# Tuning a nanobody against a bacterial ester cyclase

How do you grip a surface where acidic side chains, exposed valines and arginines all sit close together? Each calls for different chemistry, and any polar group stripped of water needs a new partner. That is the problem a nanobody faces at this site on a bacterial ester cyclase.

Target: MGGLPDVVHLSQRQAADVPSPTIHEWRPEMSTETNKQIARSFLQSVDDLDFEAWRATAAPDLVASANGGEVMNREEFEGMVRGITGAFSNGRHIIESQVAEGDRVATRLTWTALHTGEFNGVPASNRPVRVCGDSFDRIENGKVMEHHAQFDAMGMMVQIGAVPVPG

Starting nanobody: QVQLVESGGGLVQAGGSLRLSCAASGFTVSTNNMYWYRQAPGKEREWVAAIRASGGSTRYADSVKGRFTISRDNAKNTVYLQMNSLKPEDTAVYYCNVARKDDDGTFRQYWGQGTQVTVSA

Structure prediction before any mutation:
């Protein structure tokens, strides 16, 4: 079944062919549905500030990014998330739709929260926010190995009163 | 081809020091985030230190802050981990790591073979 991927990350080595004693047990559709669930759990575990549960879904060698920024490892990304949850309370990730193929999951979501702490130099506004976003994930060995998020950062800043409404 | 080769591990007494090296080829260390990880027997591999491409800023796990220093030598395409005030709990295989985007857009993790550090009481 699912391989032990540490060996397959050696770029100069040809992966050894491993006999599969249970090929007839492959069910790609069930694997993609499990991958969707893992991606949802990765996002939604943060809603209850359950970082132990979050780390259970996040690979130790996670590669993550947000809005085209520099990639982060798991610990760097957790630091960013904790900064966000320190500035916004009652966060909820509402899953709008998901598609999956192979080990990839794309998730469309809406994040809602209340701006109750300082964020990027902006004092708490106590305003609600509703931020649309998408994430593109790669699942490996039952955990999120790659996570790339794109979300409406300008809309969020407008909603908390940090940036004027265009036009 | 991306290759990472760690060296400098060994046996050292508690309170001692070691400097690990990671010689990189197939990419430029100064334009990539570079990481050190470690793995003790029976434990999950854990992050130790990072040096970021942008600005060269450094980050450390809480367990090593103030004792370990990551640095790089761009001319030698090499990353270092200076380990001071070593403790028995620092005993582990130490790995150098980079994540890079493949031609198909997938980020791939690259690891060296590791170098053993053993800290005796």
């Amino acid at each position: 079944m699912g391989g032990l991927p540490d060996v397959v990350h050696l770029s100069q080595r040809q992966a050894a062919d491993v006999p599969s004693p249970t090929i007839h047990e492959w069910r790609p559709e069930m694997s993609t549905e499990t991958n969707k669930q893992i991606a949802r759990s990765f996002l939604q575990s943060v809603d209850d500030l359950d970082f132990e549960a979050w780390r259970a879904t996040a690979a130790p060698d996670l590669v993550a990014s947000a809005n085209g920024g520099e990639v982060m490892n798991r610990e760097e990304f957790e630091g960013m998330v904790r900064g966000i949850t320190g500035a916004f309370s009652n966060g909820r990730h509402i899953i709008e739709s998901q598609v999956a193929e192979g080990d990839r999951v794309a998730t469309r979501l809406t994040w809602t929260a209340l701006h109750t702490g300082e964020f990027n130099g902006v004092p708490a506004s106590n305003r609600p926010v509703r931020v649309c976003g998408d994430s593109f994930d790669r699942i490996e060995n039952g955990k999120v190995m790659e996570h790339h998020a794109q979300f409406d950062a300008m809309g969020m800043m407008v909603q908390i009163g940090a940036v004027p409404v265009p036009g | 081809q991306v290759q990472l080769v760690e060296s400098g591990g060994g046996l050292v007494q508690a309170g001692g020091s070691l400097r690990l090296s990671c010689a990189a080829s197939g990419f430029t260390v100064s334009t990539n985030n570079m990481y050190w990880y470690r793995q003790a027997p029976g434990k999950e591999r854990e992050w130790v230190a990072a040096i970021r491409a942008s600005g060269g800023s450094t980050r450390y796990a809480d367990s090593v802050k103030g004792r370990f220093t990551i640095s790089r030598d761009n001319a030698k395409n090499t990353v270092y981990l200076q380990m001071n005030s070593l403790k028995p709990e620092d005993t582990a295989v130490y790995y150098c790591n980079v994540a890079r985007k493949d031609d198909d857009g997938t980020f791939r993790q690259y690891w060296g073979q590791g170098t053993q550090v053993t800290v005796s009481a």

All structures and outcomes here are a model's predictions, plausible but untested by experiment. Numbering runs sequentially along each chain, and the CDRs are the nanobody's three binding loops. Each design is compared with the parent sequence, the best one so far.

## S54V

Q: In CDR2, Ser54 hydrogen-bonds through its backbone to target Glu70. Does valine here favour or disfavour binding?

A: It disfavours predicted binding. Val54 rests against Glu70, but the hydrogen bond disappears, which probably explains the cost.

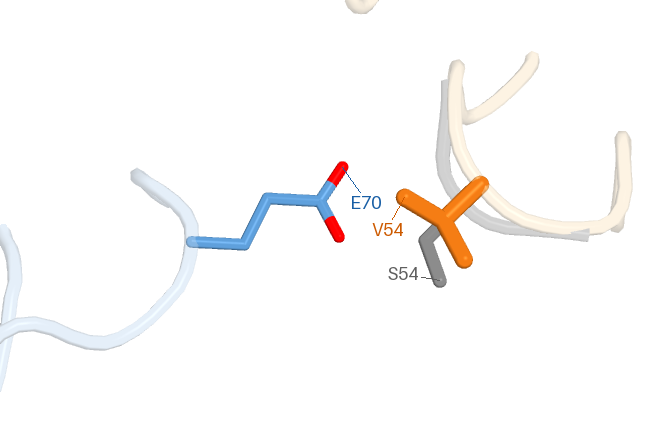
S54V beside target Glu70, with the old side chain gray, the new one orange and target residues blue. These views use one predicted model apiece and draw its polar contacts as dashes; only those that persist from model to model count as bonds in the text.

## T106K

Q: In CDR3, Thr106 hydrogen-bonds to target Arg104 and leans on Arg138. Is lysine better, worse or equivalent?

A: Far worse, in the prediction. The complex cannot be placed reliably, so no contacts explain the drop.

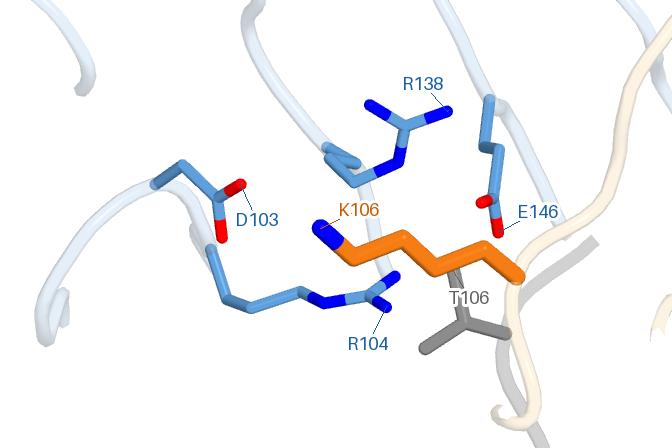
T106K with target Asp103, Arg104, Arg138 and Glu146.

## R52K

Q: Arg52 in CDR2 forms salt bridges with target Glu70 and Glu76 and hydrogen-bonds to the Val71 backbone. Would lysine bind any differently?

A: Yes, more strongly in the model, so R52K is kept. Lys52 retains the Val71 bond and Glu76 bridge but merely touches Glu70. That glutamate gains a contact with binder Asn33 and a hydrogen bond to binder Ala53's backbone, suggesting that the smaller side chain lets its neighbours settle closer.

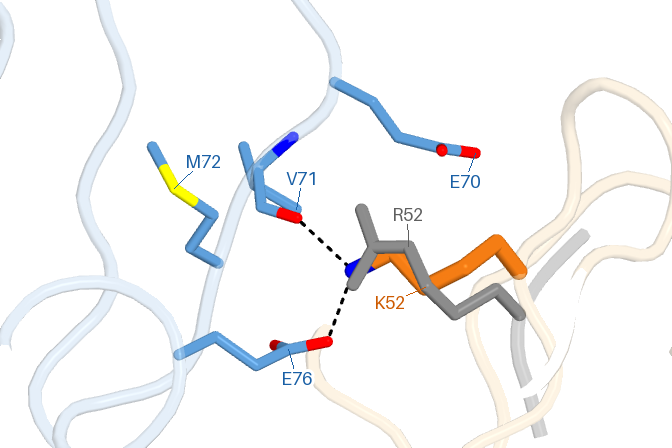
R52K with target Glu70, Val71, Met72 and Glu76.

## T106R

Q: Arginine replaces binder Thr106, the partner of target Arg104 and Arg138. Should we expect weaker binding?

A: No, comparable binding is expected, and threonine stays. Arg106 forms a salt bridge with target Asp103 but lies near both arginines, so attraction and repulsion may cancel.

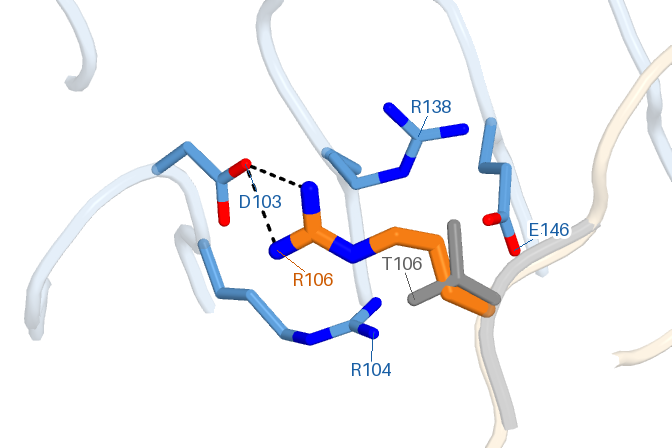
T106R with target Asp103, Arg104, Arg138 and Glu146.

## Q109H

Q: Gln109 in CDR3 sits against target Asp61 and hydrogen-bonds to its backbone. Does histidine help or hinder?

A: It helps predicted binding, and Q109H joins the parent sequence. His109 makes the same contacts, leaving the gain unexplained.

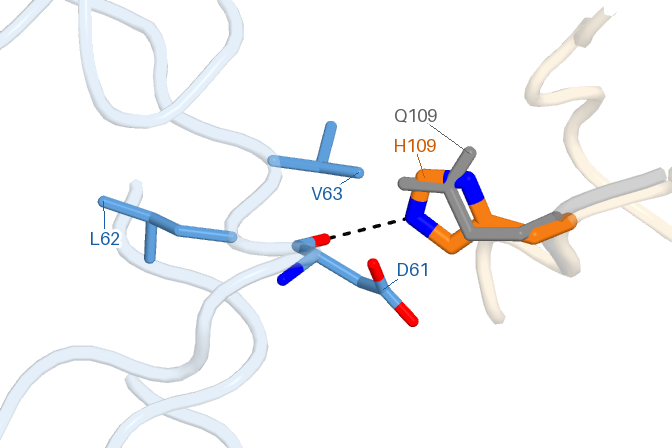
Q109H with target Asp61, Leu62 and Val63.

## F107K

Q: Phe107 in CDR3 nestles among target Val63, Val71, Glu146 and His148, while its backbone bonds to Arg138 and Glu146. How does lysine compare?

A: It makes a far worse predicted binder. The backbone bonds survive, but packing against Val71 and Glu146 goes, as do two CDR2 bonds to target Glu70. Despite some new contacts nearby, a flexible, charged chain seems a poor substitute for the ring.

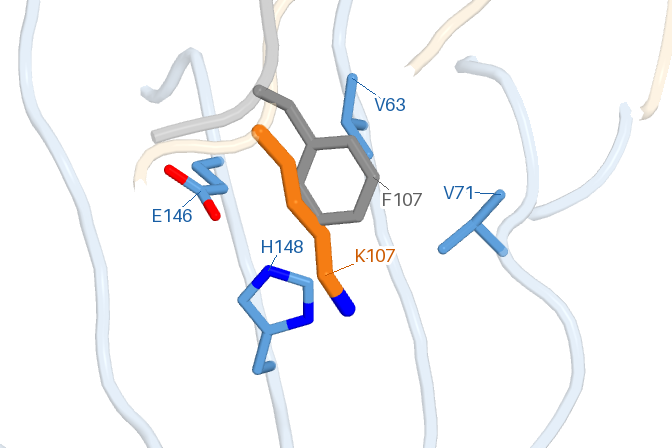
F107K with target Val63, Val71, Glu146 and His148.

## T106V

Q: Valine removes the hydroxyl of binder Thr106, which bonds to target Arg104. Would binding change?

A: Essentially no change is predicted, and the parent sequence stands. Val106 loses the bond but still touches target Arg138, while binder His109 gains contact with target Val63. The bond appears dispensable.

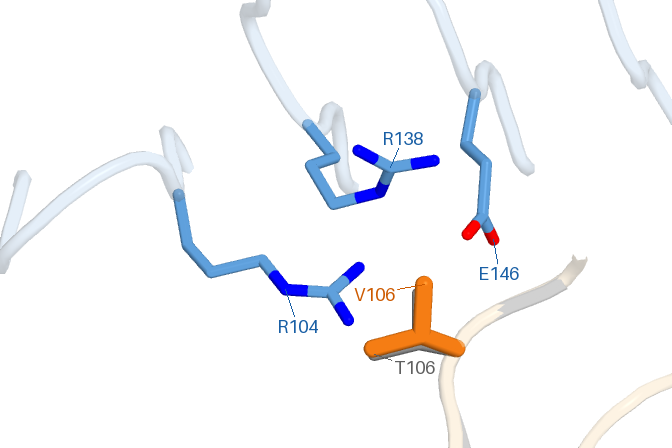
T106V with target Arg104, Arg138 and Glu146.

## F107W

Q: Tryptophan enlarges the ring that binder Phe107 lays against target Val63, Val71, Glu146 and His148. Should binding suffer?

A: No, similar binding is expected, and phenylalanine stays. Trp107 gives up His148 but covers both valines and keeps the backbone bonds, which may be what matters.

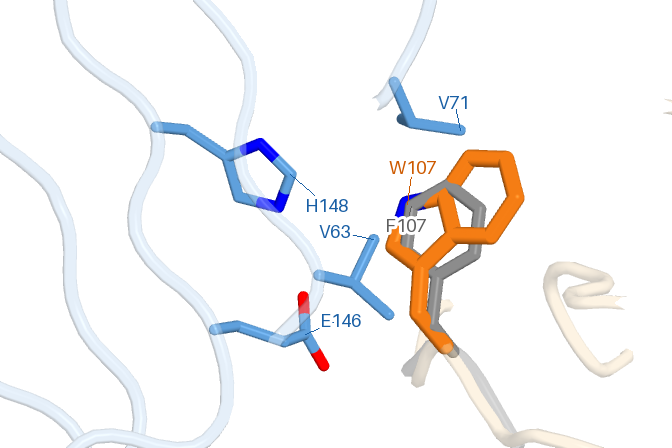
F107W with target Val63, Val71, Glu146 and His148.

## N33K

Q: Asn33 in CDR1 touches target Glu70 and hydrogen-bonds to the Val71 backbone. Does lysine favour or disfavour binding?

A: Neither, by prediction, so it is not kept. Lys33 holds the Val71 bond and bridges to target Glu76, but binder Lys52 loses those same interactions. One lysine apparently takes over the other's job.

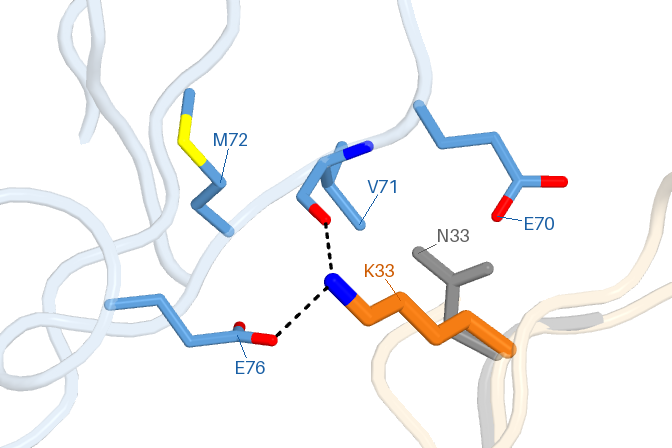
N33K, with the old binder laid onto the new pose, beside target Glu70, Val71, Met72 and Glu76.

## Y35H

Q: Tyr35 in CDR1 lies against target Asn73 and Glu76, hydrogen-bonding to the latter. Is histidine better, worse or equivalent?

A: Far worse, according to the model. His35 touches only Asn73, probably being too short to reach Glu76. Binder Tyr37 also loses its bond to Asn73, and binder Arg59 its packing against Glu76.

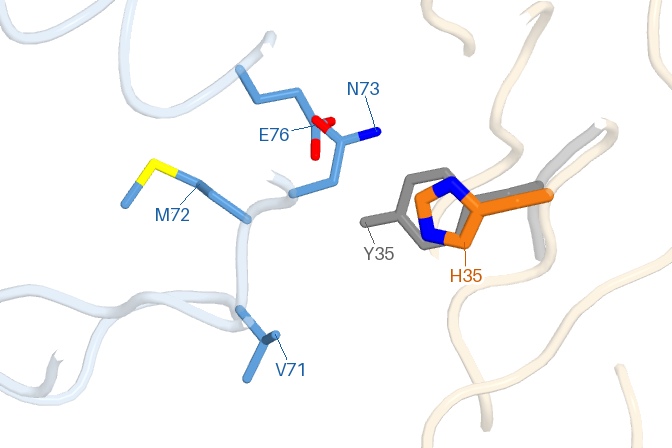
Y35H with target Val71, Met72, Asn73 and Glu76.

## H109N

Q: Binder His109 touches target Asp61 and bonds to its backbone. Would asparagine bind differently?

A: Not appreciably in the model, so histidine remains. Asn109 keeps both contacts and adds another hydrogen bond to Asp61, which may only repay the cost of displacing water.

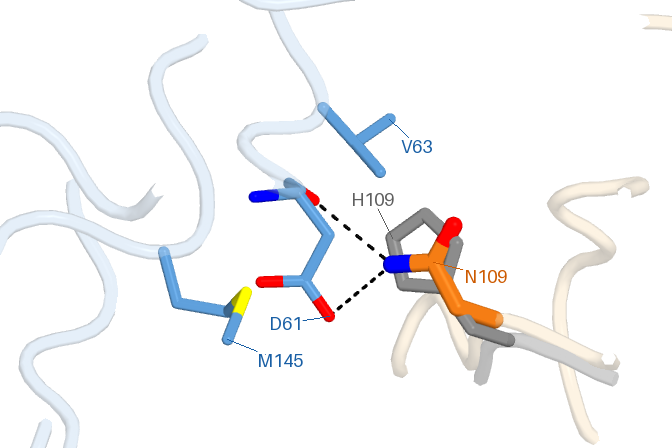
H109N with target Asp61, Val63 and Met145.

## Y35W+F107K

Q: Tryptophan replaces binder Tyr35 at target Asn73 and Glu76, and lysine replaces binder Phe107 at target Val63 and Val71. Should we anticipate weaker binding?

A: Yes, much weaker binding is predicted. Trp35 keeps the Glu76 bond and adds contacts with target Val71 and Met72, but Lys107 again loses Val71. F107K was very damaging alone and could account for this result, leaving tryptophan's effect unknown.

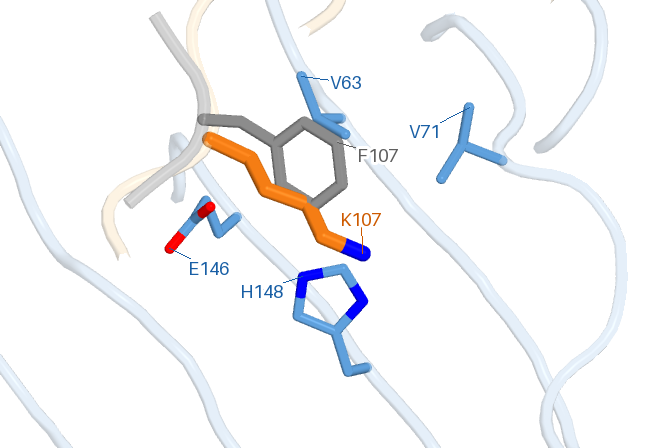
F107K in the double mutant, with target Val63, Val71, Glu146 and His148.

## N33F

Q: Binder Asn33 touches target Glu70 and bonds to the Val71 backbone. Does phenylalanine help or hinder?

A: It greatly hinders predicted binding. The ring touches both residues but cannot supply the hydrogen bond. Binder Lys52 and Ala53 also lose their bonds to this loop, suggesting that the bulk disrupts a polar network.

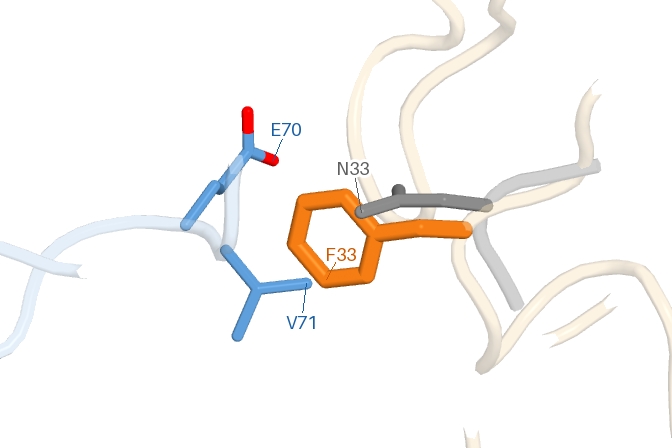
N33F with target Glu70 and Val71.

## A99I+T106R

Q: In CDR3, Ala99 only grazes target Val63, and Thr106 contacts target Arg104 and Arg138. How do isoleucine and arginine, respectively, compare?

A: They make a better predicted binder, and both are kept. Ile99 reaches target Val63, Val71 and Asn73, while Arg106 bridges to Asp103 but remains near the positive Arg138. T106R alone was neutral in an earlier parent sequence, so the added packing is the likelier cause, although A99I is untested alone.

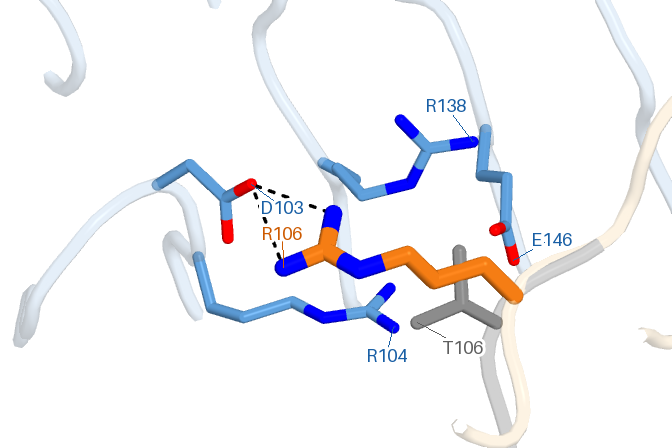
T106R in the double mutant, with target Asp103, Arg104, Arg138 and Glu146.

## Y35S+R59Y

Q: Binder Tyr35 hydrogen-bonds to target Glu76, and Arg59 in CDR2 forms a salt bridge with it. Would serine and tyrosine in their places change binding?

A: Yes, it is predicted to weaken. Ser35 scarcely reaches target Asn73, and Tyr59 only brushes Glu76. Losing two partners for that glutamate probably hurts, though the mutations' shares cannot be separated.

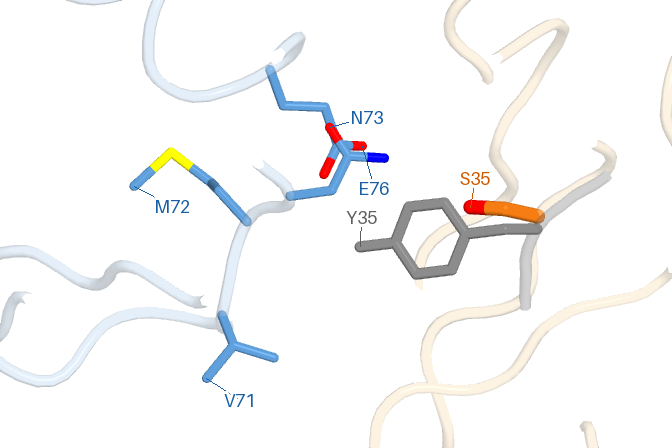
Y35S with target Val71, Met72, Asn73 and Glu76.

## Y35F+K52L

Q: Binder Tyr35 and Lys52 both engage target Glu76, and Lys52 also bonds to the target's Val71 backbone. Should phenylalanine and leucine bind less well?

A: Yes, far weaker binding is expected. Phe35 touches Glu76 without a hydroxyl to offer, and Leu52 hardly meets the target. The three lost polar interactions are the likely cause, but neither mutation is isolated.

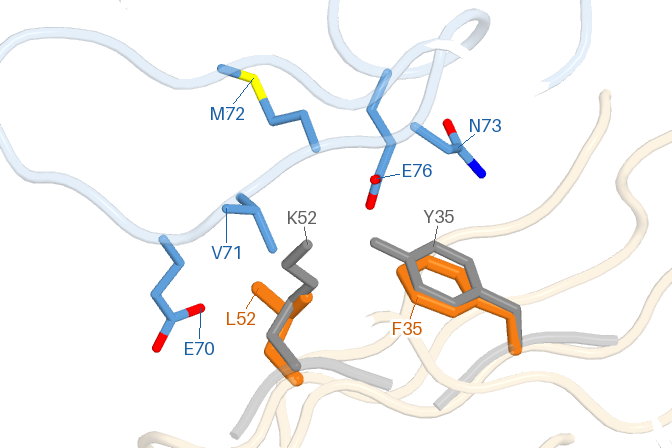
Y35F+K52L with target Glu70, Val71, Met72, Asn73 and Glu76.

## What this target wants

The best design is R52K+A99I+T106R+Q109H. Its interface is modelled with confidence, and it is predicted to bind far better than the starting nanobody.

Final sequence: QVQLVESGGGLVQAGGSLRLSCAASGFTVSTNNMYWYRQAPGKEREWVAAIKASGGSTRYADSVKGRFTISRDNAKNTVYLQMNSLKPEDTAVYYCNVIRKDDDGRFRHYWGQGTQVTVSA

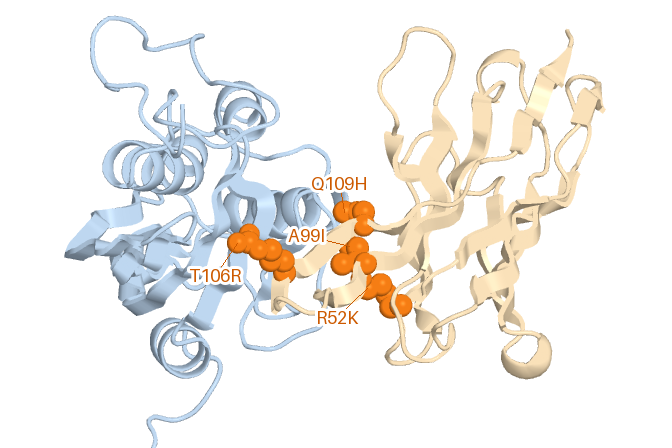
The final complex, with the target pale blue, the binder pale orange and the mutated side chains as orange spheres.

Along the target's stretch from Glu70 to Glu76, the predictions favour polar partners on the binder: a hydrogen-bond donor at 33, tyrosine at 35, lysine over arginine at 52, and serine over valine at 54. Binder Arg59 adds a salt bridge, while framework Tyr37 and Trp47 meet target Asn73 and Glu75.

Over target Val63 and Val71, they favour hydrophobic cover, with an aromatic ring at binder position 107 and probably isoleucine at 99. Histidine or asparagine suits 109, and 106 accepts threonine, valine or arginine.

The predictions argue against lysine at 106 or 107, phenylalanine at 33, histidine at 35, and stripping target Glu76 of its polar partners.